# Designing a minibinder against a dGTP triphosphohydrolase-like protein

The target is a deoxyguanosinetriphosphate triphosphohydrolase-like protein from Enterobacterales, possibly a single domain of it.

Target sequence: MRYPKGSKKLLFKVIMRKRNILTYEFRGNKIIRDLYDFYNEGENYKFLPPELKFTLPQPDSCIFEISKKRAVVDYISGMMDTFAVKEWETHRLK

Starting binder sequence: SGREFSELLAERIIERAERFARENPDDDDAQAAAAAVIDAARRFLPGSRSSPRERRRAVRRARRVLRRALRSGRGPEQYLQFLGRLSLLQ

In silico complex, binder last:
Amino acid sequence: MRYPKGSKKLLFKVIMRKRNILTYEFRGNKIIRDLYDFYNEGENYKFLPPELKFTLPQPDSCIFEISKKRAVVDYISGMMDTFAVKEWETHRLK
Amino acid sequence: SGREFSELLAERIIERAERFARENPDDDDAQAAAAAVIDAARRFLPGSRSSPRERRRAVRRARRVLRRALRSGRGPEQYLQFLGRLSLLQ
């Protein structure tokens, strides 16, 4: 287990609490690249939600790496979908 | 790394936009939005010859089309999802 200063756990908290703001600040953002690299590194894919994690083949499969990378992309991009819809629903009267 | 993320995301965006167009064959706003989104995303695929400036221009065009479709008031969820995903390409 890694415990670096400025840990990725803090980064995840920032992402999770400011998703609606991140739509405007995400483009070209190091945070997205760090999340992508984090989930693809080692066994960190195991932090993915079950619906994505359980679709993956065994780690020694020849298609494991590309399947994992696709799942990570789907997860990261899906963070924006949920917040975007909620933000629109909240403010649609304006 | 960052390039790889954008390439995989672009492939996913194209798949979703193509499905969206198929699901809405008689919706002119949906067709225009899907076409613009696909044009922008294709510029991020491996082997694309688009310059960074051309990519930014195409993304800006797609965002304008999506925002116009949002003002029509029908089915806004998908247009918002495309806006969010396009923001991640850059």

All structures and binding effects described here are predicted by computation, and none has been measured.

## Trial 1: F5M

The F5M variant probably binds less strongly than the starting design, which remains the current lead. Phe5, in the binder's first helix, rests against the target's Ile32, Tyr36, Val73 and Ile76. With methionine, the binder cannot be placed reliably. A flexible chain likely covers this hydrophobic patch less well than a broad, rigid ring.

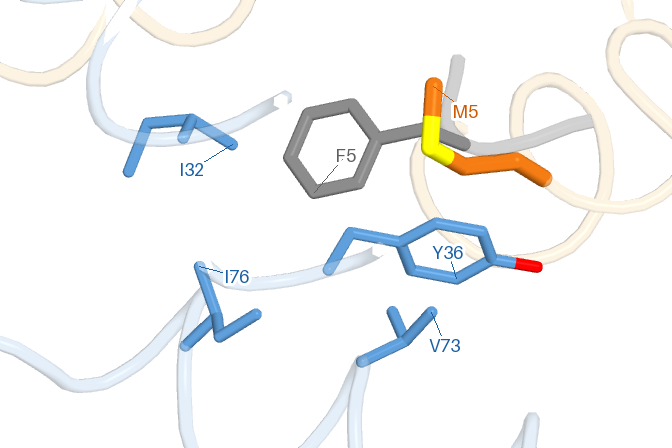
F5M, with the old side chain in gray, the new one in orange, and target residues Ile32, Tyr36, Val73 and Ile76 in blue. In every panel, a dashed line is a polar contact in that particular model; a bond that most other predictions lack is treated as absent in the text.

## Trial 2: S72R and Q81R

The predicted effect of S72R with Q81R on binding is favorable, and both mutations are kept. Binder position 72, in helix 3, has no lasting target contact before or after. In helix 4, Gln81 lies against the target's Asp81, whereas Arg81 only grazes target Asn20.

The binder shifts, so that its Glu11 forms a salt bridge with target Arg70 and its Ser87 hydrogen-bonds to the backbone of target Tyr24. These indirect gains may explain the result, which cannot be credited to either mutation alone.

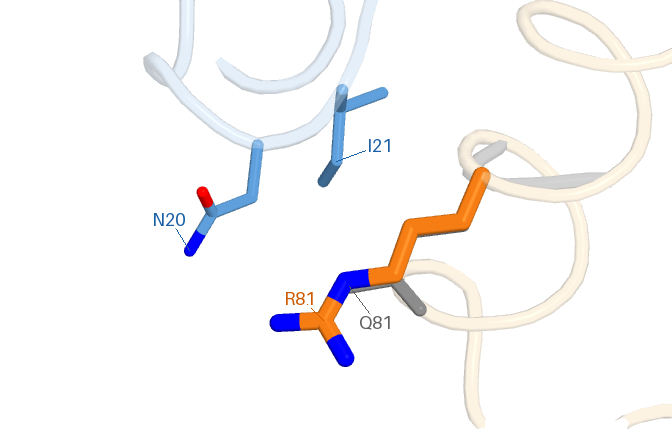
Q81R near target Asn20 and Ile21, with the old binder laid onto the new pose.

## Trial 3: S1R

Calculations indicate that S1R is neutral toward complex formation, so the current lead stays. At the binder's N-terminus, Ser1 brushes target Tyr36 and Asp37, while arginine forms a salt bridge with Asp37. The binder also moves and loses its Ser87 hydrogen bond, perhaps cancelling the gain.

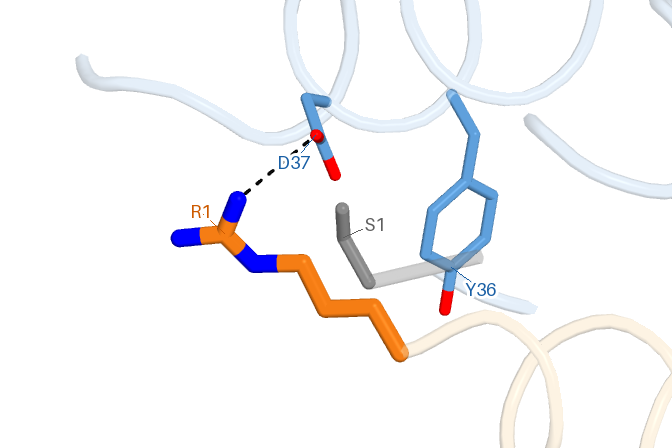
S1R beside target Tyr36 and Asp37.

## Trial 4: R12K

Judged against the current lead, R12K reduces predicted binding and is dropped. Arg12 in helix 1 forms a salt bridge with target Asp74. Lysine keeps that pairing, but the binder's distant Ser87 hydrogen bond disappears. Charge alone seems insufficient here, and arginine's longer reach may matter, though the local contacts do not settle this.

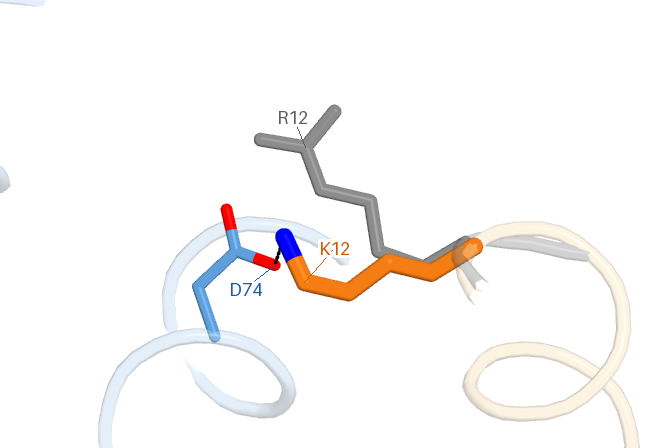
R12K beside target Asp74.

## Trial 5: S87W and L88W

The variant with S87W and L88W probably binds far less strongly and is discarded. In helix 4, Ser87 bonds to the backbone of target Tyr24, and Leu88 nestles against target Tyr24, Ile32 and Ser77. The mutant has no dependable bound structure. Adjacent tryptophans may be too bulky, though either could be responsible.

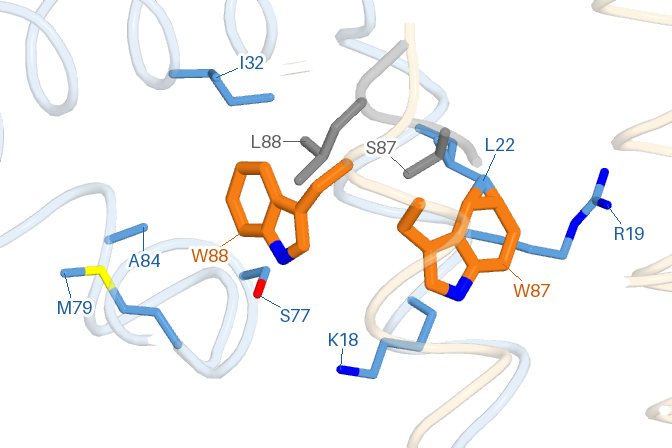
S87W and L88W among target residues including Leu22, Ile32, Ser77 and Met79.

## Trial 6: E11Y

The computed effect of E11Y on binding is strongly detrimental, so Glu11 stays. This helix 1 glutamate pairs with target Arg70, and with tyrosine the binder's placement becomes uncertain. An uncharged ring cannot form that salt bridge, which suggests that the negative charge matters.

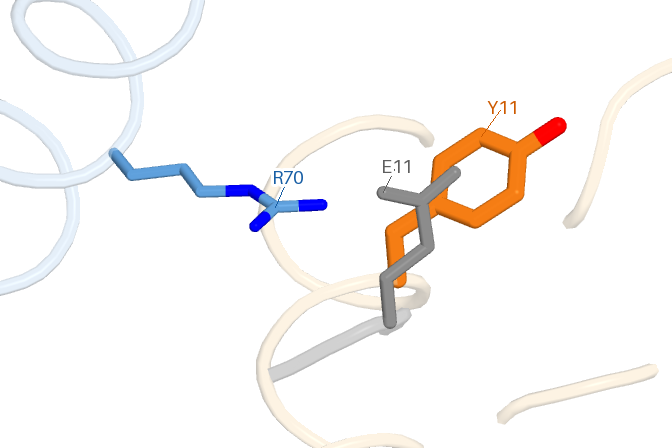
E11Y beside target Arg70.

## Trial 7: R63E

Calculations indicate that R63E neither favors nor disfavors the complex, and it is not adopted. Arg63 in helix 3 forms a salt bridge with target Glu25, whereas glutamate finds no regular partner. The binder shifts and loses its Ser87 hydrogen bond too. Both contacts appear dispensable, so losing that hydrogen bond is a weak explanation for other outcomes.

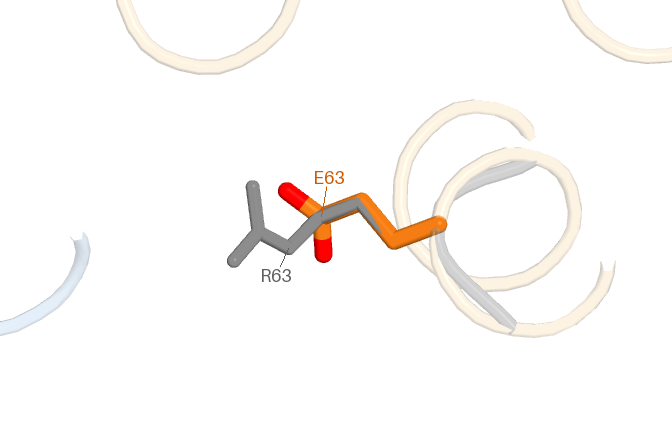
R63E, with the old binder laid onto the new pose and no target residue close enough to draw.

## Trial 8: L8Y

Relative to the current lead, L8Y brings a large reduction in predicted binding and is rejected. Leu8 in helix 1 fits against target Tyr36, Lys69 and Val73. Tyrosine yields no convincing complex, plausibly because its larger ring and polar hydroxyl do not suit this space.

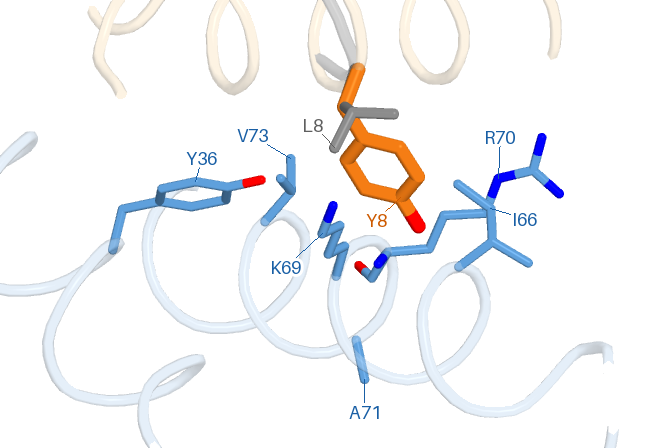
L8Y laid onto the earlier design's pose, near target residues including Tyr36, Lys69 and Val73.

## Trial 9: E4M

The E4M variant probably binds much less strongly, leaving the current lead unchanged. Glu4 in helix 1 lies against target Tyr36 and Lys69, hydrogen-bonding to the first and forming a salt bridge with the second. Methionine gives no trustworthy pose. It offers similar length without the carboxylate, so the polar interactions likely matter.

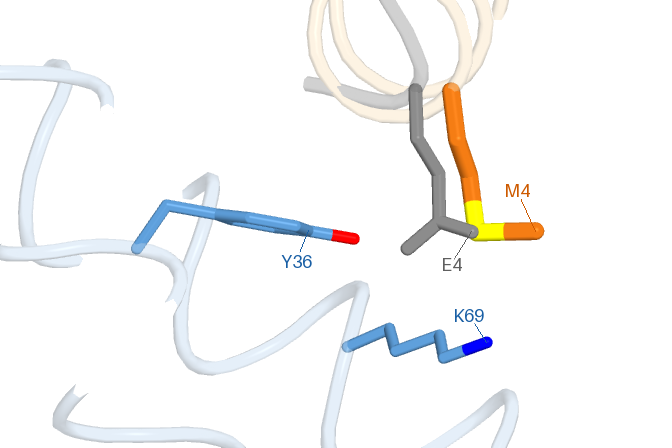
E4M laid onto the earlier design's pose, beside target Tyr36 and Lys69.

## Trial 10: R16Y

The modelled effect of R16Y on binding is detrimental, and it is set aside. Arg16 in helix 1 only just reaches target Asp74. Tyrosine hydrogen-bonds to that aspartate, while the binder shifts and loses its Ser87 hydrogen bond. The new bond may not repay the removal of positive charge near an acidic residue.

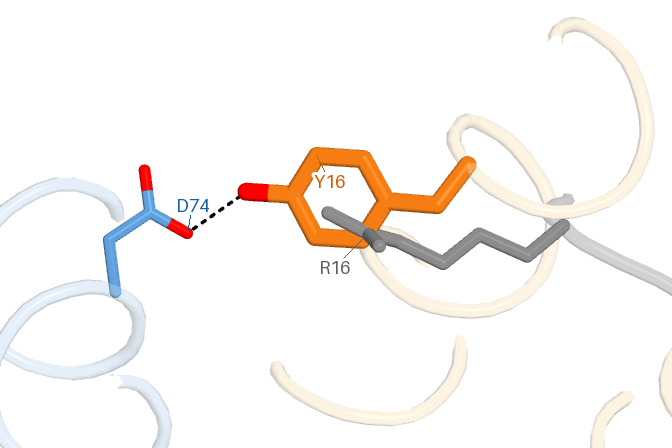
R16Y beside target Asp74.

## Trial 11: S87R

Calculations indicate that S87R favors complex formation, and it joins the current lead. This helix 4 position trades its hydrogen bond to the backbone of target Tyr24 for packing against target Leu22 and Glu25. The longer side chain probably covers more surface. Its charge may also suit Glu25, although no salt bridge appears.

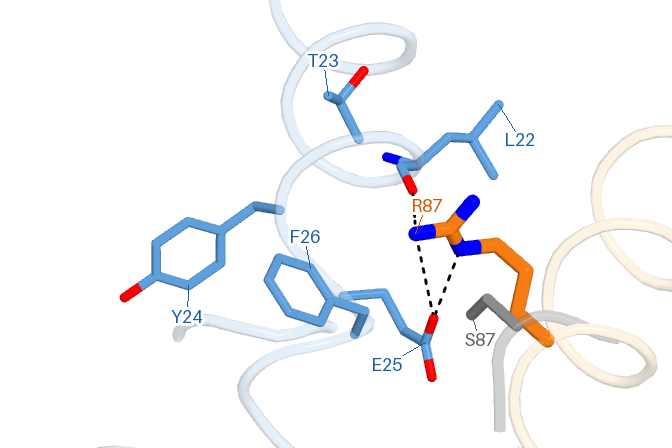
S87R beside target Leu22, Thr23, Tyr24, Glu25 and Phe26.

## Trial 12: G84R

Compared with the current lead, G84R improves predicted binding and is carried forward. Gly84 in helix 4 makes no consistent contact, while arginine lightly touches target Ser77, Met79 and Met80. The binder's Arg87 meanwhile leaves target Glu25 and now pairs with target Asp81. Such light contacts at position 84 hardly explain the gain, but replacing flexible glycine may also steady the helix.

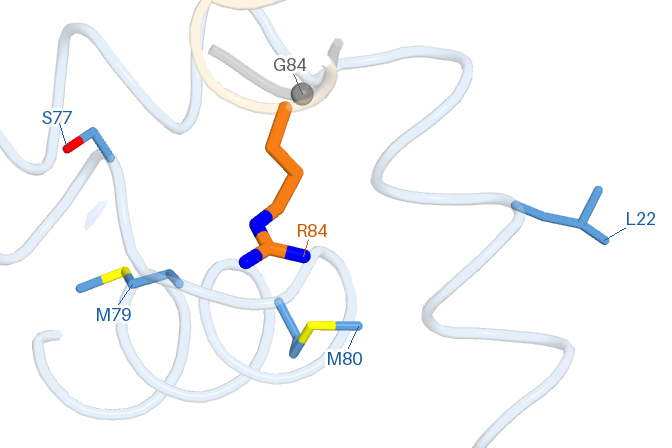
G84R near target Leu22, Ser77, Met79 and Met80.

## Trial 13: S1A and F5S

The variant with S1A and F5S probably binds far less strongly, and neither mutation is kept. In the current lead, Ser1 touches target Tyr36 and hydrogen-bonds to target Asp37, while Phe5 covers its hydrophobic patch. The mutant has no well-defined binding mode. Given F5M, losing the ring is the likelier cause, but this trial does not separate the mutations.

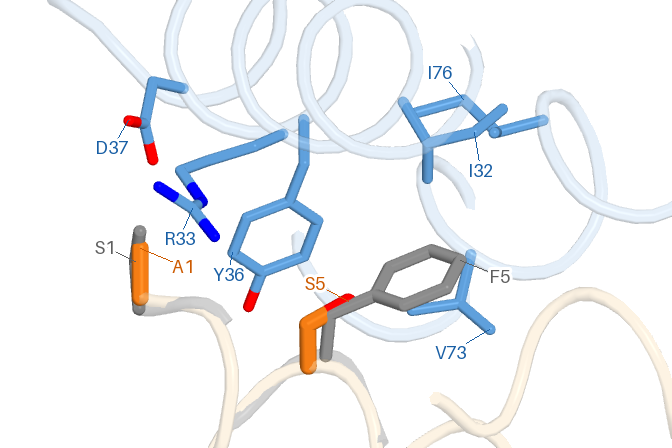
S1A and F5S laid onto the earlier design's pose, near target residues including Ile32, Tyr36, Asp37 and Ile76.

## Trial 14: L8I and R87D

The predicted effect of L8I with R87D on binding is neutral, so the current lead stands. Isoleucine preserves Leu8's contacts with target Lys69 and Val73 and also reaches Arg70. Aspartate at binder position 87 gives up the salt bridge to target Asp81, but binder Arg84 takes it over and bonds to the backbone of target Met79. Binder Arg12 ends up near the similarly charged target Arg70. These gains and losses may balance out.

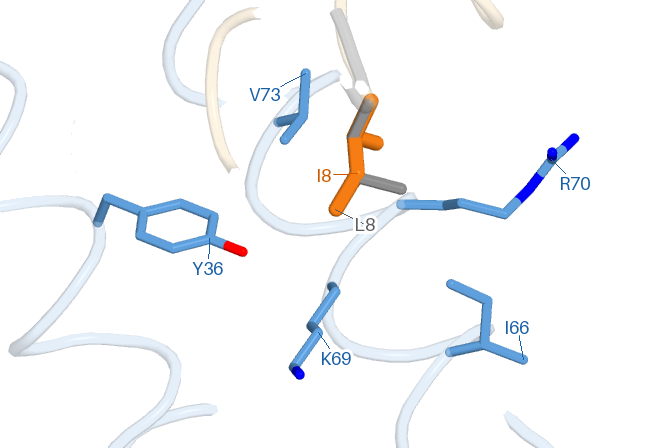
L8I among target Tyr36, Ile66, Lys69, Arg70 and Val73.

## Trial 15: E4L and L8R

Calculations indicate that E4L with L8R strongly disfavors complex formation, and the pair is dropped. No reliable arrangement emerges. Leucine cannot reproduce Glu4's polar bonds to target Tyr36 and Lys69, and arginine would put positive charge where Leu8 meets target Lys69 and Val73. Either change could account for the loss.

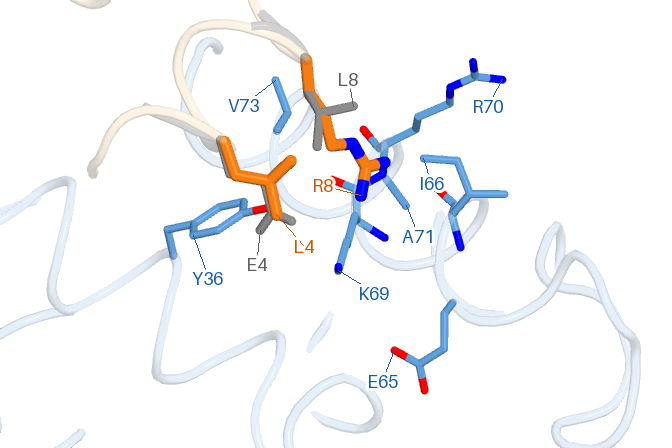
E4L and L8R laid onto the earlier design's pose, near target residues including Tyr36, Lys69 and Val73.

## Trial 16: E4N and R85E

Against the current lead, E4N with R85E greatly reduces expected binding and is not retained. The binder's position on the target is left unresolved. Asparagine is shorter than Glu4 and cannot form its salt bridge with target Lys69. Arg85 in helix 4 merely skims target Ser77, but reversing its charge could also contribute.

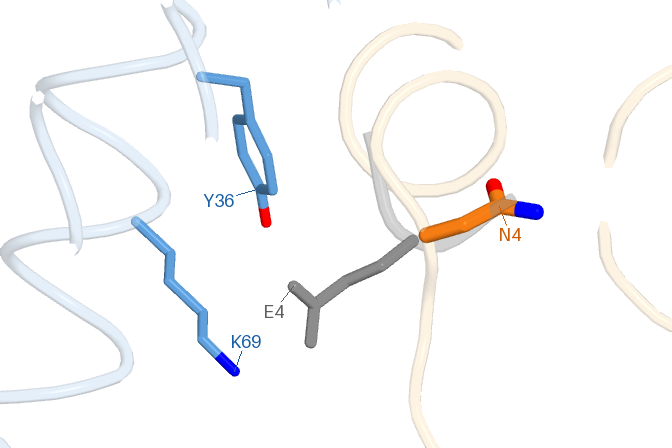
E4N beside target Tyr36 and Lys69.

## The final design

The best design comes from trial 12 and carries S72R, Q81R, G84R and S87R. It is predicted to bind far better than the starting design, with a confidently modelled interface.

Final sequence: SGREFSELLAERIIERAERFARENPDDDDAQAAAAAVIDAARRFLPGSRSSPRERRRAVRRARRVLRRALRRGRGPEQYLRFLRRLRLLQ

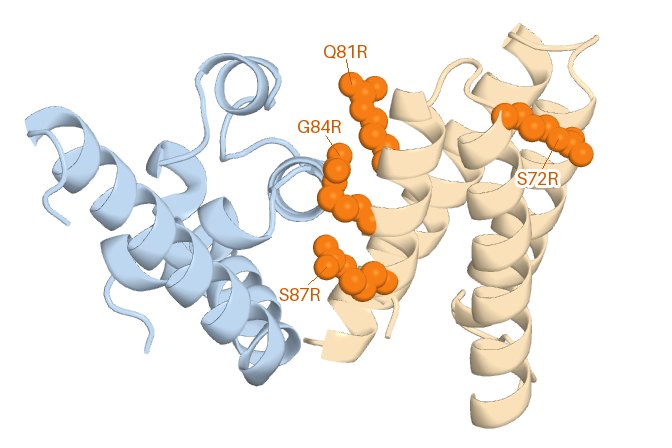
The final complex, with the target in pale blue, the binder in pale orange and the side chains that differ from the start as orange spheres.

## What this target wants from a binder

The predictions favor a first helix with a hydrophobic center flanked by complementary charges. Phe5 covers target Ile32, Tyr36, Val73 and Ile76, while Leu8 and the untested Leu9 also meet Val73. Position 8 appears to suit a medium aliphatic side chain, with isoleucine tolerated alongside R87D. Around this center, binder Glu4 pairs with target Tyr36 and Lys69, Glu11 with target Arg70, and Arg12, preferred over lysine, with target Asp74.

On helix 4, the predictions favor arginine at positions 84 and 87, either of which can reach target Asp81. Leu88 supplies packing against target Ile32 and Ser77, though it is never mutated alone.

The predictions argue against removing the acids at binder positions 4 and 11, giving up the ring at 5, placing tyrosine at 8 or 16, and putting tryptophan at both 87 and 88.